User: The target is a phasin family protein from an Anaerolineae bacterium, possibly just one domain. How does the starting antibody Fv sit on it?

Target: MNAFNRYVEVGQAWFDTQVKVGQSWFESLKAVEFTNLAPMWDKTIDAYQASLQSTLDAEVAGTKIWFEEVYAVENLPQPAVDVVKQMQAATEKVTETQQTFADNWVTLLRKVDLKELPLAGIELELPKKAAPKAAKKAA

Starting design: VH: EVQLQQSGAELVKPGASVKLSCKASGYTFTDYAMHWVKQRPGRGLEWIGRISPETGFIKYNLKFKSKATLTVDKPSSTAYMQLSSLTSEDSAVYYCARLPSFYHYDDDYWGQGTTLTVSS VL: QAVVTQESALTTSPGETVTLTCRSSTGDLAAYADVNWVQEKPRHLFTGLIGGTSNRLPGVPARFSGSLIGNKAALTITGAQTEDEAIYFCALQYTYTLVFGGGTKLTVL

The predicted pose of the binder on its target:
């Protein structure tokens, strides 16, 4: 399978997941009572998390295809191989950081209490955490 | 040569905690994630989680998220797993392992295993 | 959360080709997951065979190959040998997580 077809496969899987997540979310809303929003919020965050996770996974899959294609180049000089390896290591650190931020963000969203939010005429105030400092203290 | 040296067998009582260790040698410890795996007789293998020593990034199997805590000590190239609130279901052999990843199709390496027995 | 299913046991003879399969309950093996294969021999001797679905790990004999057949991953042993008698686990590797199958005990008579 050539590289173009591999990228298309990743894109198709991402698209199929978005459709499945949307359909599942809509079905879950049919059973929710409008006087009790907490189950609706959890189901909405489940869908958001699944969509976000699929997007992050597609990013990693696409970058993996890119690096495999670069390594497949014939007669690649060793200095170029060394640079590509450094690029790949740096990319792994970036994607791990993105995953940490996403996990923390979803956790914060699940803690939102809809009963304490004015629903009309007010913009949601997002958490002011700019970066996941807490991800560095686990040791 | 790559080696993963695990701590010795543990006999502990229900409700206690235990900390298992895995000392890595023969490779750059911070370049690879360390995985932990549980094996009970007749029940195959269960992946517990992984830790990336360079970034501190951790992922747990949801089943073990409240049971296991993964840490590393970079200067000693040692990974740790603490298991809390032990029950008889935690009696197993536990492995540390360096496994293939999306980014590294290098060889895999397994520690020798640490037998944990939880008994009254 | 995904359940990974393998045959519980298979029997083959020396020289025959045998195929072990690995299937996810979700059915999605092609884009977001690699399949790794690990051999367990007596006294907890684990040897990695395949990473990245089809990449033979260093030192693994050429008779071992990994592939996808439809929505199932496969480990194929071409020309099985008596020392291949072992338990074979597949692991579905997602970006940062793994799910092991139940293992297939291969008997080589």
């Amino acid at each position: 399978m050539n590289a173009f077809n591999r990228y298309v496969e990743v894109g198709q899987a991402w698209f199929d997941t978005q459709v499945k997540v949307g359909q599942s979310w809509f079905e879950s809303l049919k059973a929710v009572e409008f006087t009790n929003l907490a189950p609706m919020w959890d189901k909405t965050i489940d869908a958001y998390q699944a969509s976000l996770q699929s997007t992050l996974d597609a990013e990693v899959a696409g970058t993996k295809i890119w690096f495999e294609e670069v390594y497949a180049v014939e007669n690649l000089p060793q200095p170029a191989v060394d640079v590509v390896k450094q690029m790949q290591a740096a990319t792994e650190k970036v994607t791990e950081t993105q995953q940490t931020f996403a996990d923390n963000w979803v956790t914060l969203l699940r803690k939102v209490d809809l009963k304490e939010l004015p629903l009309a005429g007010i913009e949601l105030e997002l958490p002011k955490k700019a970066a996941p400092k807490a991800a560095k203290k686990a040791a | 040569e790559v080696q993963l040296q695990q701590s010795g067998a543990e006999l502990v009582k229900p409700g206690a905690s235990v900390k298992l260790s895995c000392k890595a040698s023969g490779y750059t410890f911070t370049d690879y994630a360390m995985h932990w795996v549980k094996q009970r007789p007749g029940r195959g293998l269960e992946w517990i989680g992984r830790i990336s020593p360079e970034t501190g990034f951790i992922k747990y199997n949801l089943k073990f998220k409240s049971k296991a805590t993964l840490t590393v000590d970079k200067p000693s190239s040692t990974a740790y797993m603490q298991l809390s609130s032990l029950t008889s279901e935690d009696s197993a052999v536990y492995y540390c392992a360096r496994l293939p990843s999306f980014y590294h199709y290098d060889d895999d390496y397994w520690g020798q295993g640490t037998t944990l027995t939880v008994s009254s | 959360q995904a359940v990974v299913t393998q045959e519980s046991a298979l029997t083959t003879s020396p020289g025959e080709t045998v195929t072990l399969t690995c299937r996810s309950s979700t059915g999605d093996l092609a884009a977001y997951a690699d399949v790794n294969w690990v051999q367990e021999k007596p006294r907890h001797l684990f040897t990695g065979l395949i990473g990245g679905t089809s990449n033979r790990l260093p030192g693994v004999p050429a008779r071992f190959s990994g592939s996808l057949i439809g929505n199932k991953a496969a480990l194929t042993i071409t020309g099985a040998q008596t020392e291949d008698e072992a338990i074979y686990f597949c692991a579905l590797q997602y970006t940062y997580t793994l799910v092991f199958g139940g293992g297939t005990k291969l008997t080589v008579l």

Advisor: It lies across a helical surface. All structures and binding effects here come from computation, not measurement, and numbering is sequential along each chain.

In heavy-chain CDR-H2, R50, S52, T55 and F57 gather around target E96, while E54 and K59 form salt bridges with target K93 and D103. In CDR-H3, F102 rests on target V60 and K64, Y103 reaches Q88 and E92, and Y105 hydrogen-bonds to K64 and E68. Light-chain Y32 lies against target A13, D57 and A58, and light-chain Y96 against E96 and Q99.

User: Does heavy-chain F57L+I58S+Y105E bind more tightly than the starting design?

Advisor: No, predicted binding is weaker. The variant has no reliable pose. It gives up the F57 ring on target E96 and Q99 and puts a carboxylate where Y105 bonded to target E68, either of which could hurt. I58 had no stable contact.

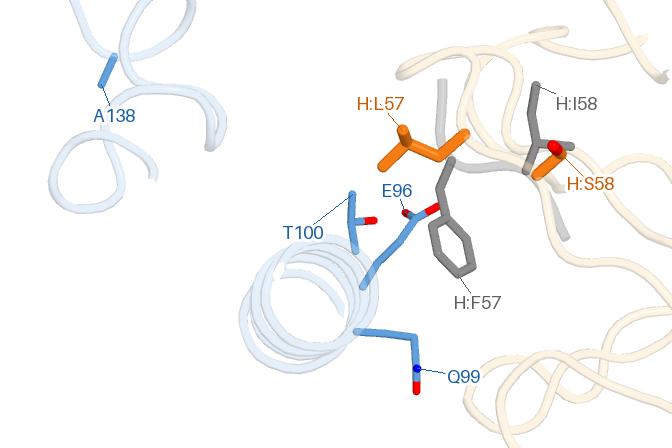
Heavy-chain F57L+I58S near target E96, Q99 and T100, with old side chains gray, new ones orange and target residues blue. In every panel, a dashed line is a polar contact in that particular model; the description keeps to bonds found in a majority of the models.

User: What happens to binding if we go with heavy-chain T55F+F57Y?

Advisor: It is predicted to get much weaker. The model cannot place this variant with confidence. Phenylalanine cannot make T55's hydrogen bond to target E96, and neighboring rings at 55 and 57 may crowd each other.

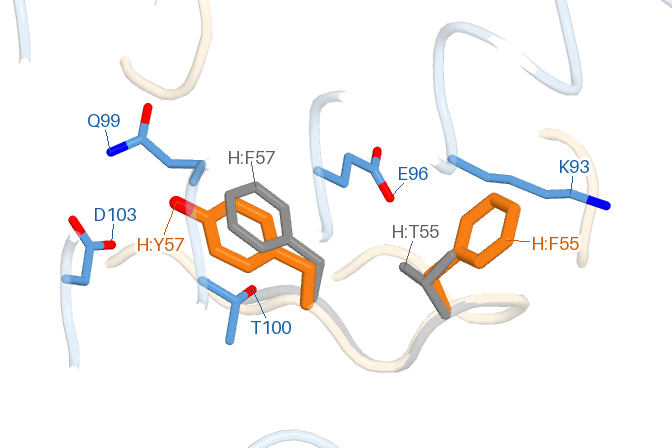
Heavy-chain T55F+F57Y, laid onto the earlier pose, near target K93, E96 and Q99.

User: Does heavy-chain S52L+F57D+F102I bring about stronger binding?

Advisor: No, modelled binding weakens sharply. Again no dependable pose emerges. Leucine lacks the hydroxyl S52 offered target E96, aspartate would bring a like charge near that glutamate, and isoleucine replaces the ring on target V60 and K64. Any of these could contribute.

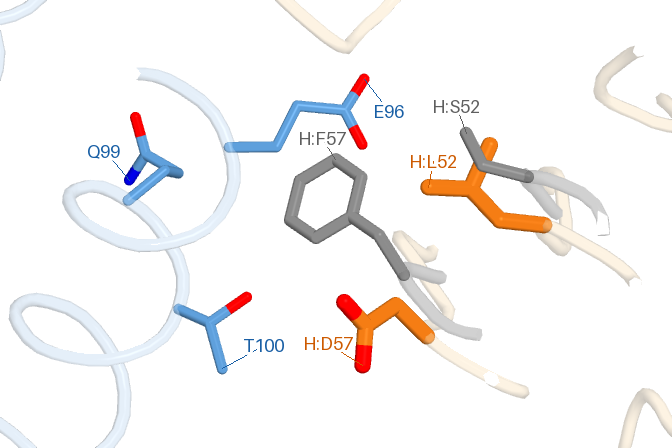
Heavy-chain S52L+F57D beside target E96, Q99 and T100.

User: Would swapping the running best for heavy-chain F102Y+D108G with light-chain Q93L improve our hit?

Advisor: Yes, a predicted improvement, and it becomes the running best. Y102 covers target V60 and K64 as phenylalanine did, and neither other position holds a contact before or after. Heavy-chain Y103 gains a hydrogen bond to target T63 and packing against F67, though Y105 loses its bond to K64. The loops may sit better, but no single edit can take the credit.

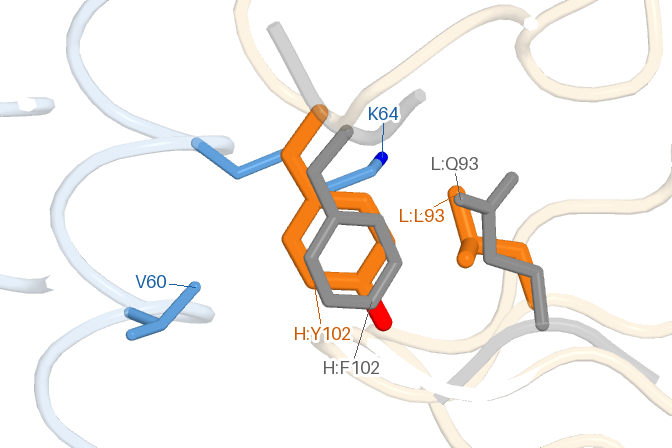
Heavy-chain F102Y and light-chain Q93L, with target V60 and K64.

User: Would heavy-chain Y102D+Y103K tighten or loosen the grip?

Advisor: Loosen it considerably, by prediction. D102 gives up the packing against target V60 and K64 and sits near the like-charged E92. K103 forms a salt bridge with E92 but loses tyrosine's contacts with target T63 and F67. An ion pair seems a poor substitute for broad aromatic surfaces here.

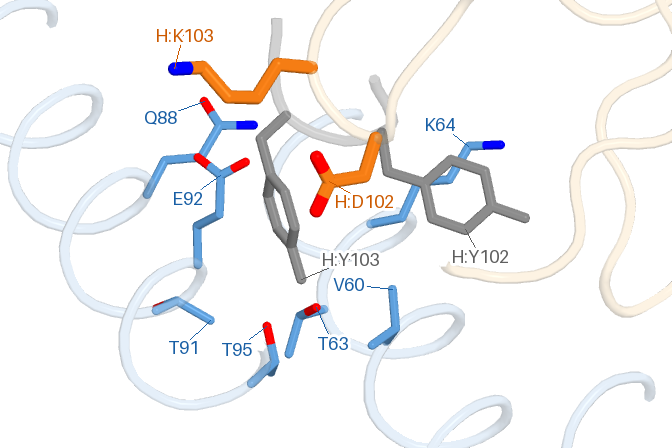
Heavy-chain Y102D+Y103K among target V60, K64, Q88 and E92.

User: Quick question: does heavy-chain D107S with light-chain L98W make it bind better?

Advisor: Yes, computed binding goes up, so both edits carry forward. Neither position has a stable target contact, old or new, which suggests an indirect effect on loop shape or charge. Heavy-chain S101 gains a hydrogen bond to target E92, and Y103 settles against T63 and K64. Some packing by heavy-chain Y102 and light-chain T95 is lost.

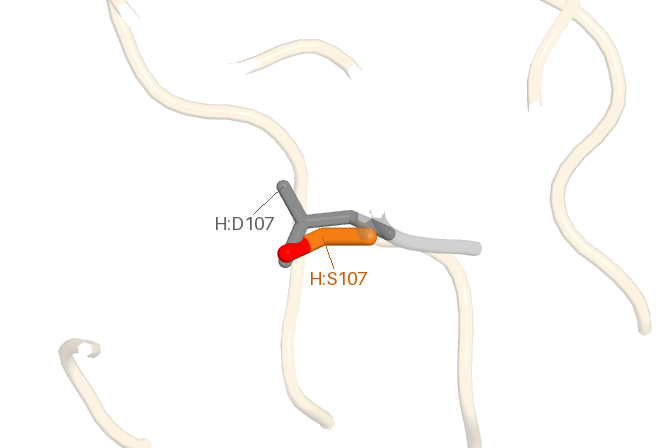
Heavy-chain D107S, with no target residue close enough to draw.

User: Does heavy-chain F57L+S101K bind more tightly than the running best?

Advisor: No, it is predicted to bind far more weakly. F57 spanned target E96, Q99 and T100, whereas leucine reaches only E96, and heavy-chain S52 and T55 lose their hydrogen bonds to that glutamate. K101 turns serine's hydrogen bond with target E92 into a salt bridge, which apparently does not compensate.

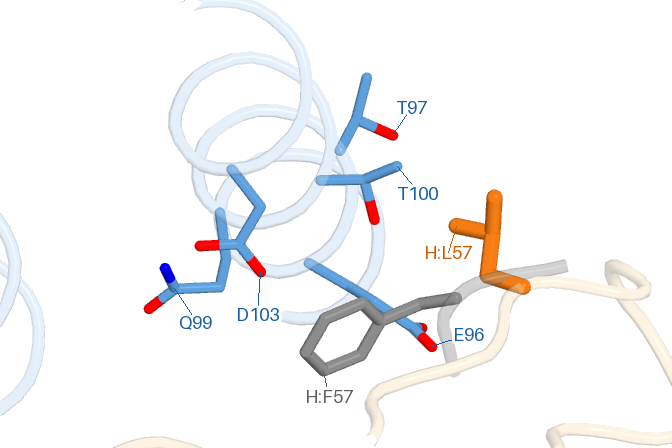
Heavy-chain F57L near target E96, Q99 and T100.

User: What happens with heavy-chain Y103F and light-chain A31V?

Advisor: Nothing really; predicted binding is roughly unchanged, and the running best stays. F103 loses the hydrogen bond to target T63 but keeps the ring's packing, including F67, Q88 and E92. V31 rests on target V10 and A13, which alanine only grazed. Both effects may be small, or they may cancel.

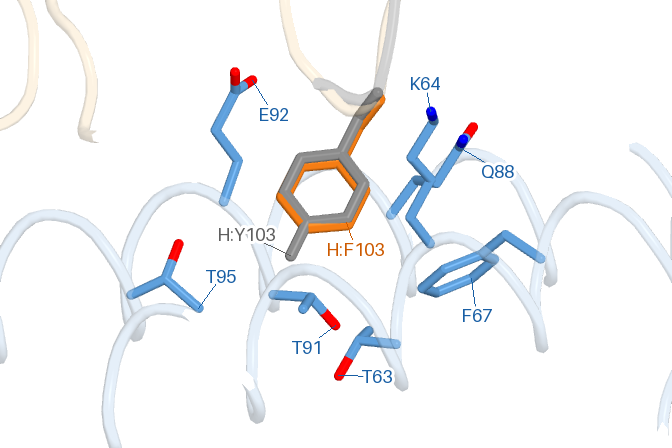
Heavy-chain Y103F among target T63, K64, F67, Q88 and E92.

User: Does heavy-chain E54W with light-chain A31W give stronger binding?

Advisor: No, expected binding falls steeply. The variant finds no trustworthy pose. W54 cannot keep glutamate's salt bridge to target K93, and tryptophan may be too large for alanine's spot beside target V10, A13 and A61.

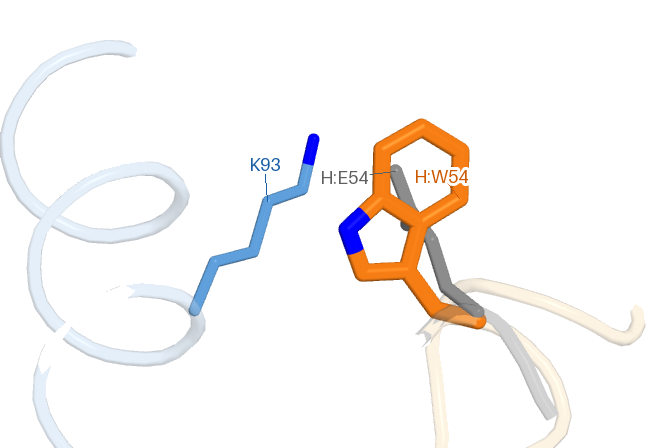
Heavy-chain E54W, laid onto the earlier pose, beside target K93.

User: Would switching to heavy-chain F57S with light-chain Y32K be an improvement?

Advisor: No, a large predicted setback. Y32 lay across target A13, D57, A58 and A61 and hydrogen-bonded to the W14 backbone, while lysine merely brushes A13. S57 bonds to target T100 but gives up the ring's packing. Stripping aromatic cover from both ends of the site is the likely cost.

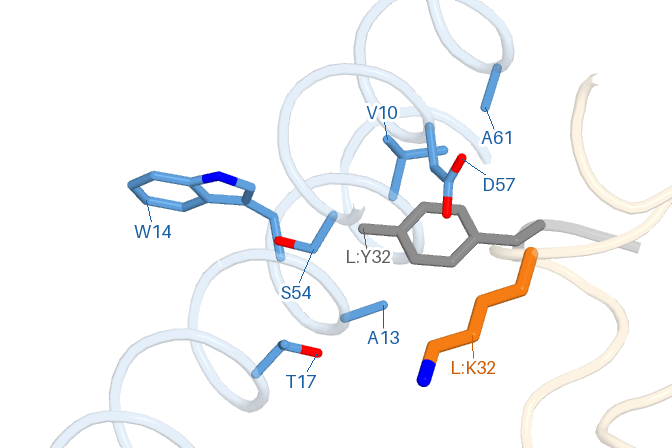
Light-chain Y32K near target A13, W14, D57 and A61.

User: Would heavy-chain S101R with light-chain Y94R tighten or loosen the grip?

Advisor: Tighten it, in the model, making this the running best. R94 lies against target D57, where tyrosine had no lasting contact. R101 only skims target E92, losing serine's hydrogen bond, and heavy-chain R50 and S52 let go of target E96. Heavy-chain Y102 regains target K64, and Y103 bonds to its backbone. Positive charge may suit this acidic surface, although neither new arginine shows a salt bridge.

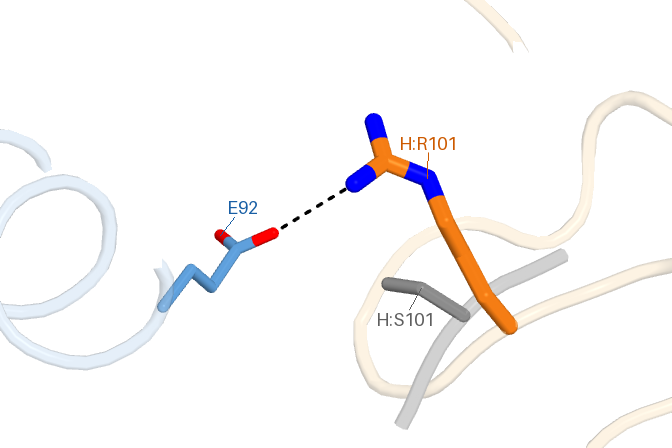
Heavy-chain S101R beside target E92.

User: Does heavy-chain Y103F with light-chain R94Y bind the target better?

Advisor: No, it is predicted to bind much worse. Y94 hardly reaches target D57, F103 loses the bond to the target K64 backbone and the packing against E92, and heavy-chain T55 releases target E96. Y103F was tolerated earlier alongside light-chain A31V, which points toward the lost arginine, though the hydroxyl may matter more in this design.

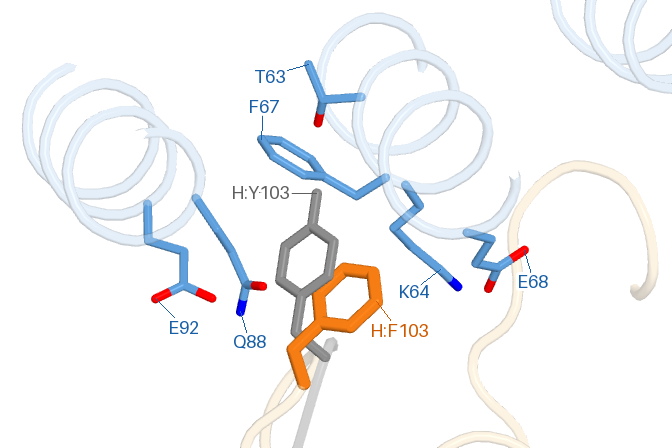
Heavy-chain Y103F among target K64, F67, E68, Q88 and E92.

User: Is heavy-chain T55Q+F57W a tighter binder than the running best?

Advisor: No, computed binding is far weaker. Q55 loses threonine's hydrogen bond and packing with target E96. W57 touches target E96 and T100 but leaves Q99, and the whole pose moves. This part of CDR-H2 seems to have little room for larger side chains.

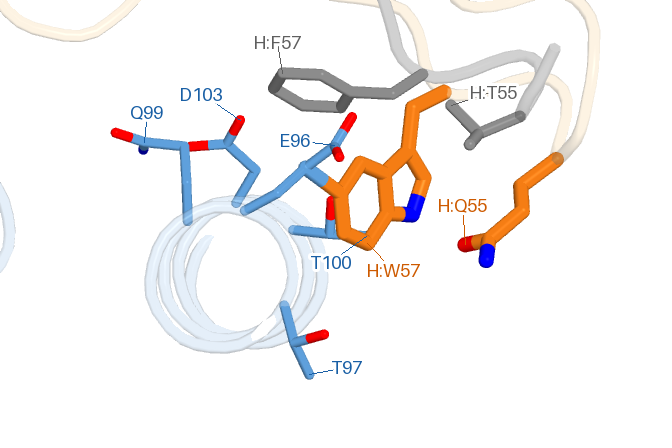
Heavy-chain T55Q+F57W near target E96, Q99 and T100.

User: And if we go with heavy-chain Y102R+Y105H?

Advisor: Predicted binding gets much weaker. R102 still touches target V60, but it puts a positive charge beside K64, where tyrosine had packed. H105 loses what was only a glancing contact with that lysine, so repulsion at 102 is the likelier cause.

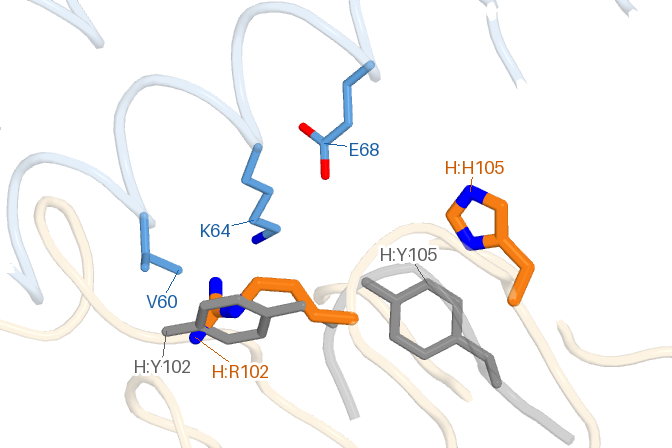
Heavy-chain Y102R+Y105H near target V60, K64 and E68.

User: Which design is best overall?

Advisor: The one carrying heavy-chain S101R+F102Y+D107S+D108G and light-chain Q93L+Y94R+L98W. It is predicted to bind far better than the start, with a confidently modelled interface.

Final design: VH: EVQLQQSGAELVKPGASVKLSCKASGYTFTDYAMHWVKQRPGRGLEWIGRISPETGFIKYNLKFKSKATLTVDKPSSTAYMQLSSLTSEDSAVYYCARLPRYYHYDSGYWGQGTTLTVSS VL: QAVVTQESALTTSPGETVTLTCRSSTGDLAAYADVNWVQEKPRHLFTGLIGGTSNRLPGVPARFSGSLIGNKAALTITGAQTEDEAIYFCALLRTYTWVFGGGTKLTVL

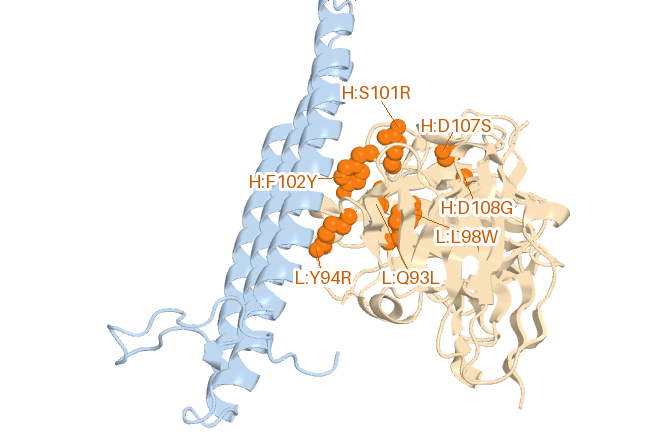
The whole final complex, with the target pale blue, the binder pale orange and side chains that differ from the start as orange spheres.

User: So what does this target want from a binder?

Advisor: The predictions favor aromatic rings against its helices: heavy-chain F57 on target E96 and Q99, Y102 on V60 and K64, and Y103 between F67 and E92, along with light-chain Y32 on the alanine-rich patch and Y96 by Q99.

Around those rings, they favor polar or positive partners for the target's acids: heavy-chain T55 for E96, H104 for E92 and K59 for D103, and light-chain R94 and T95 for D57. Edits without direct contacts, at heavy-chain 107 and 108 and light-chain 93 and 98, also accompany gains.

They argue against charges at heavy-chain 102, lysine in place of heavy-chain Y103 or light-chain Y32, bulk at heavy-chain 54 or 55, and any tested replacement of heavy-chain F57. Every variant combines edits, so these single-position preferences remain inferences.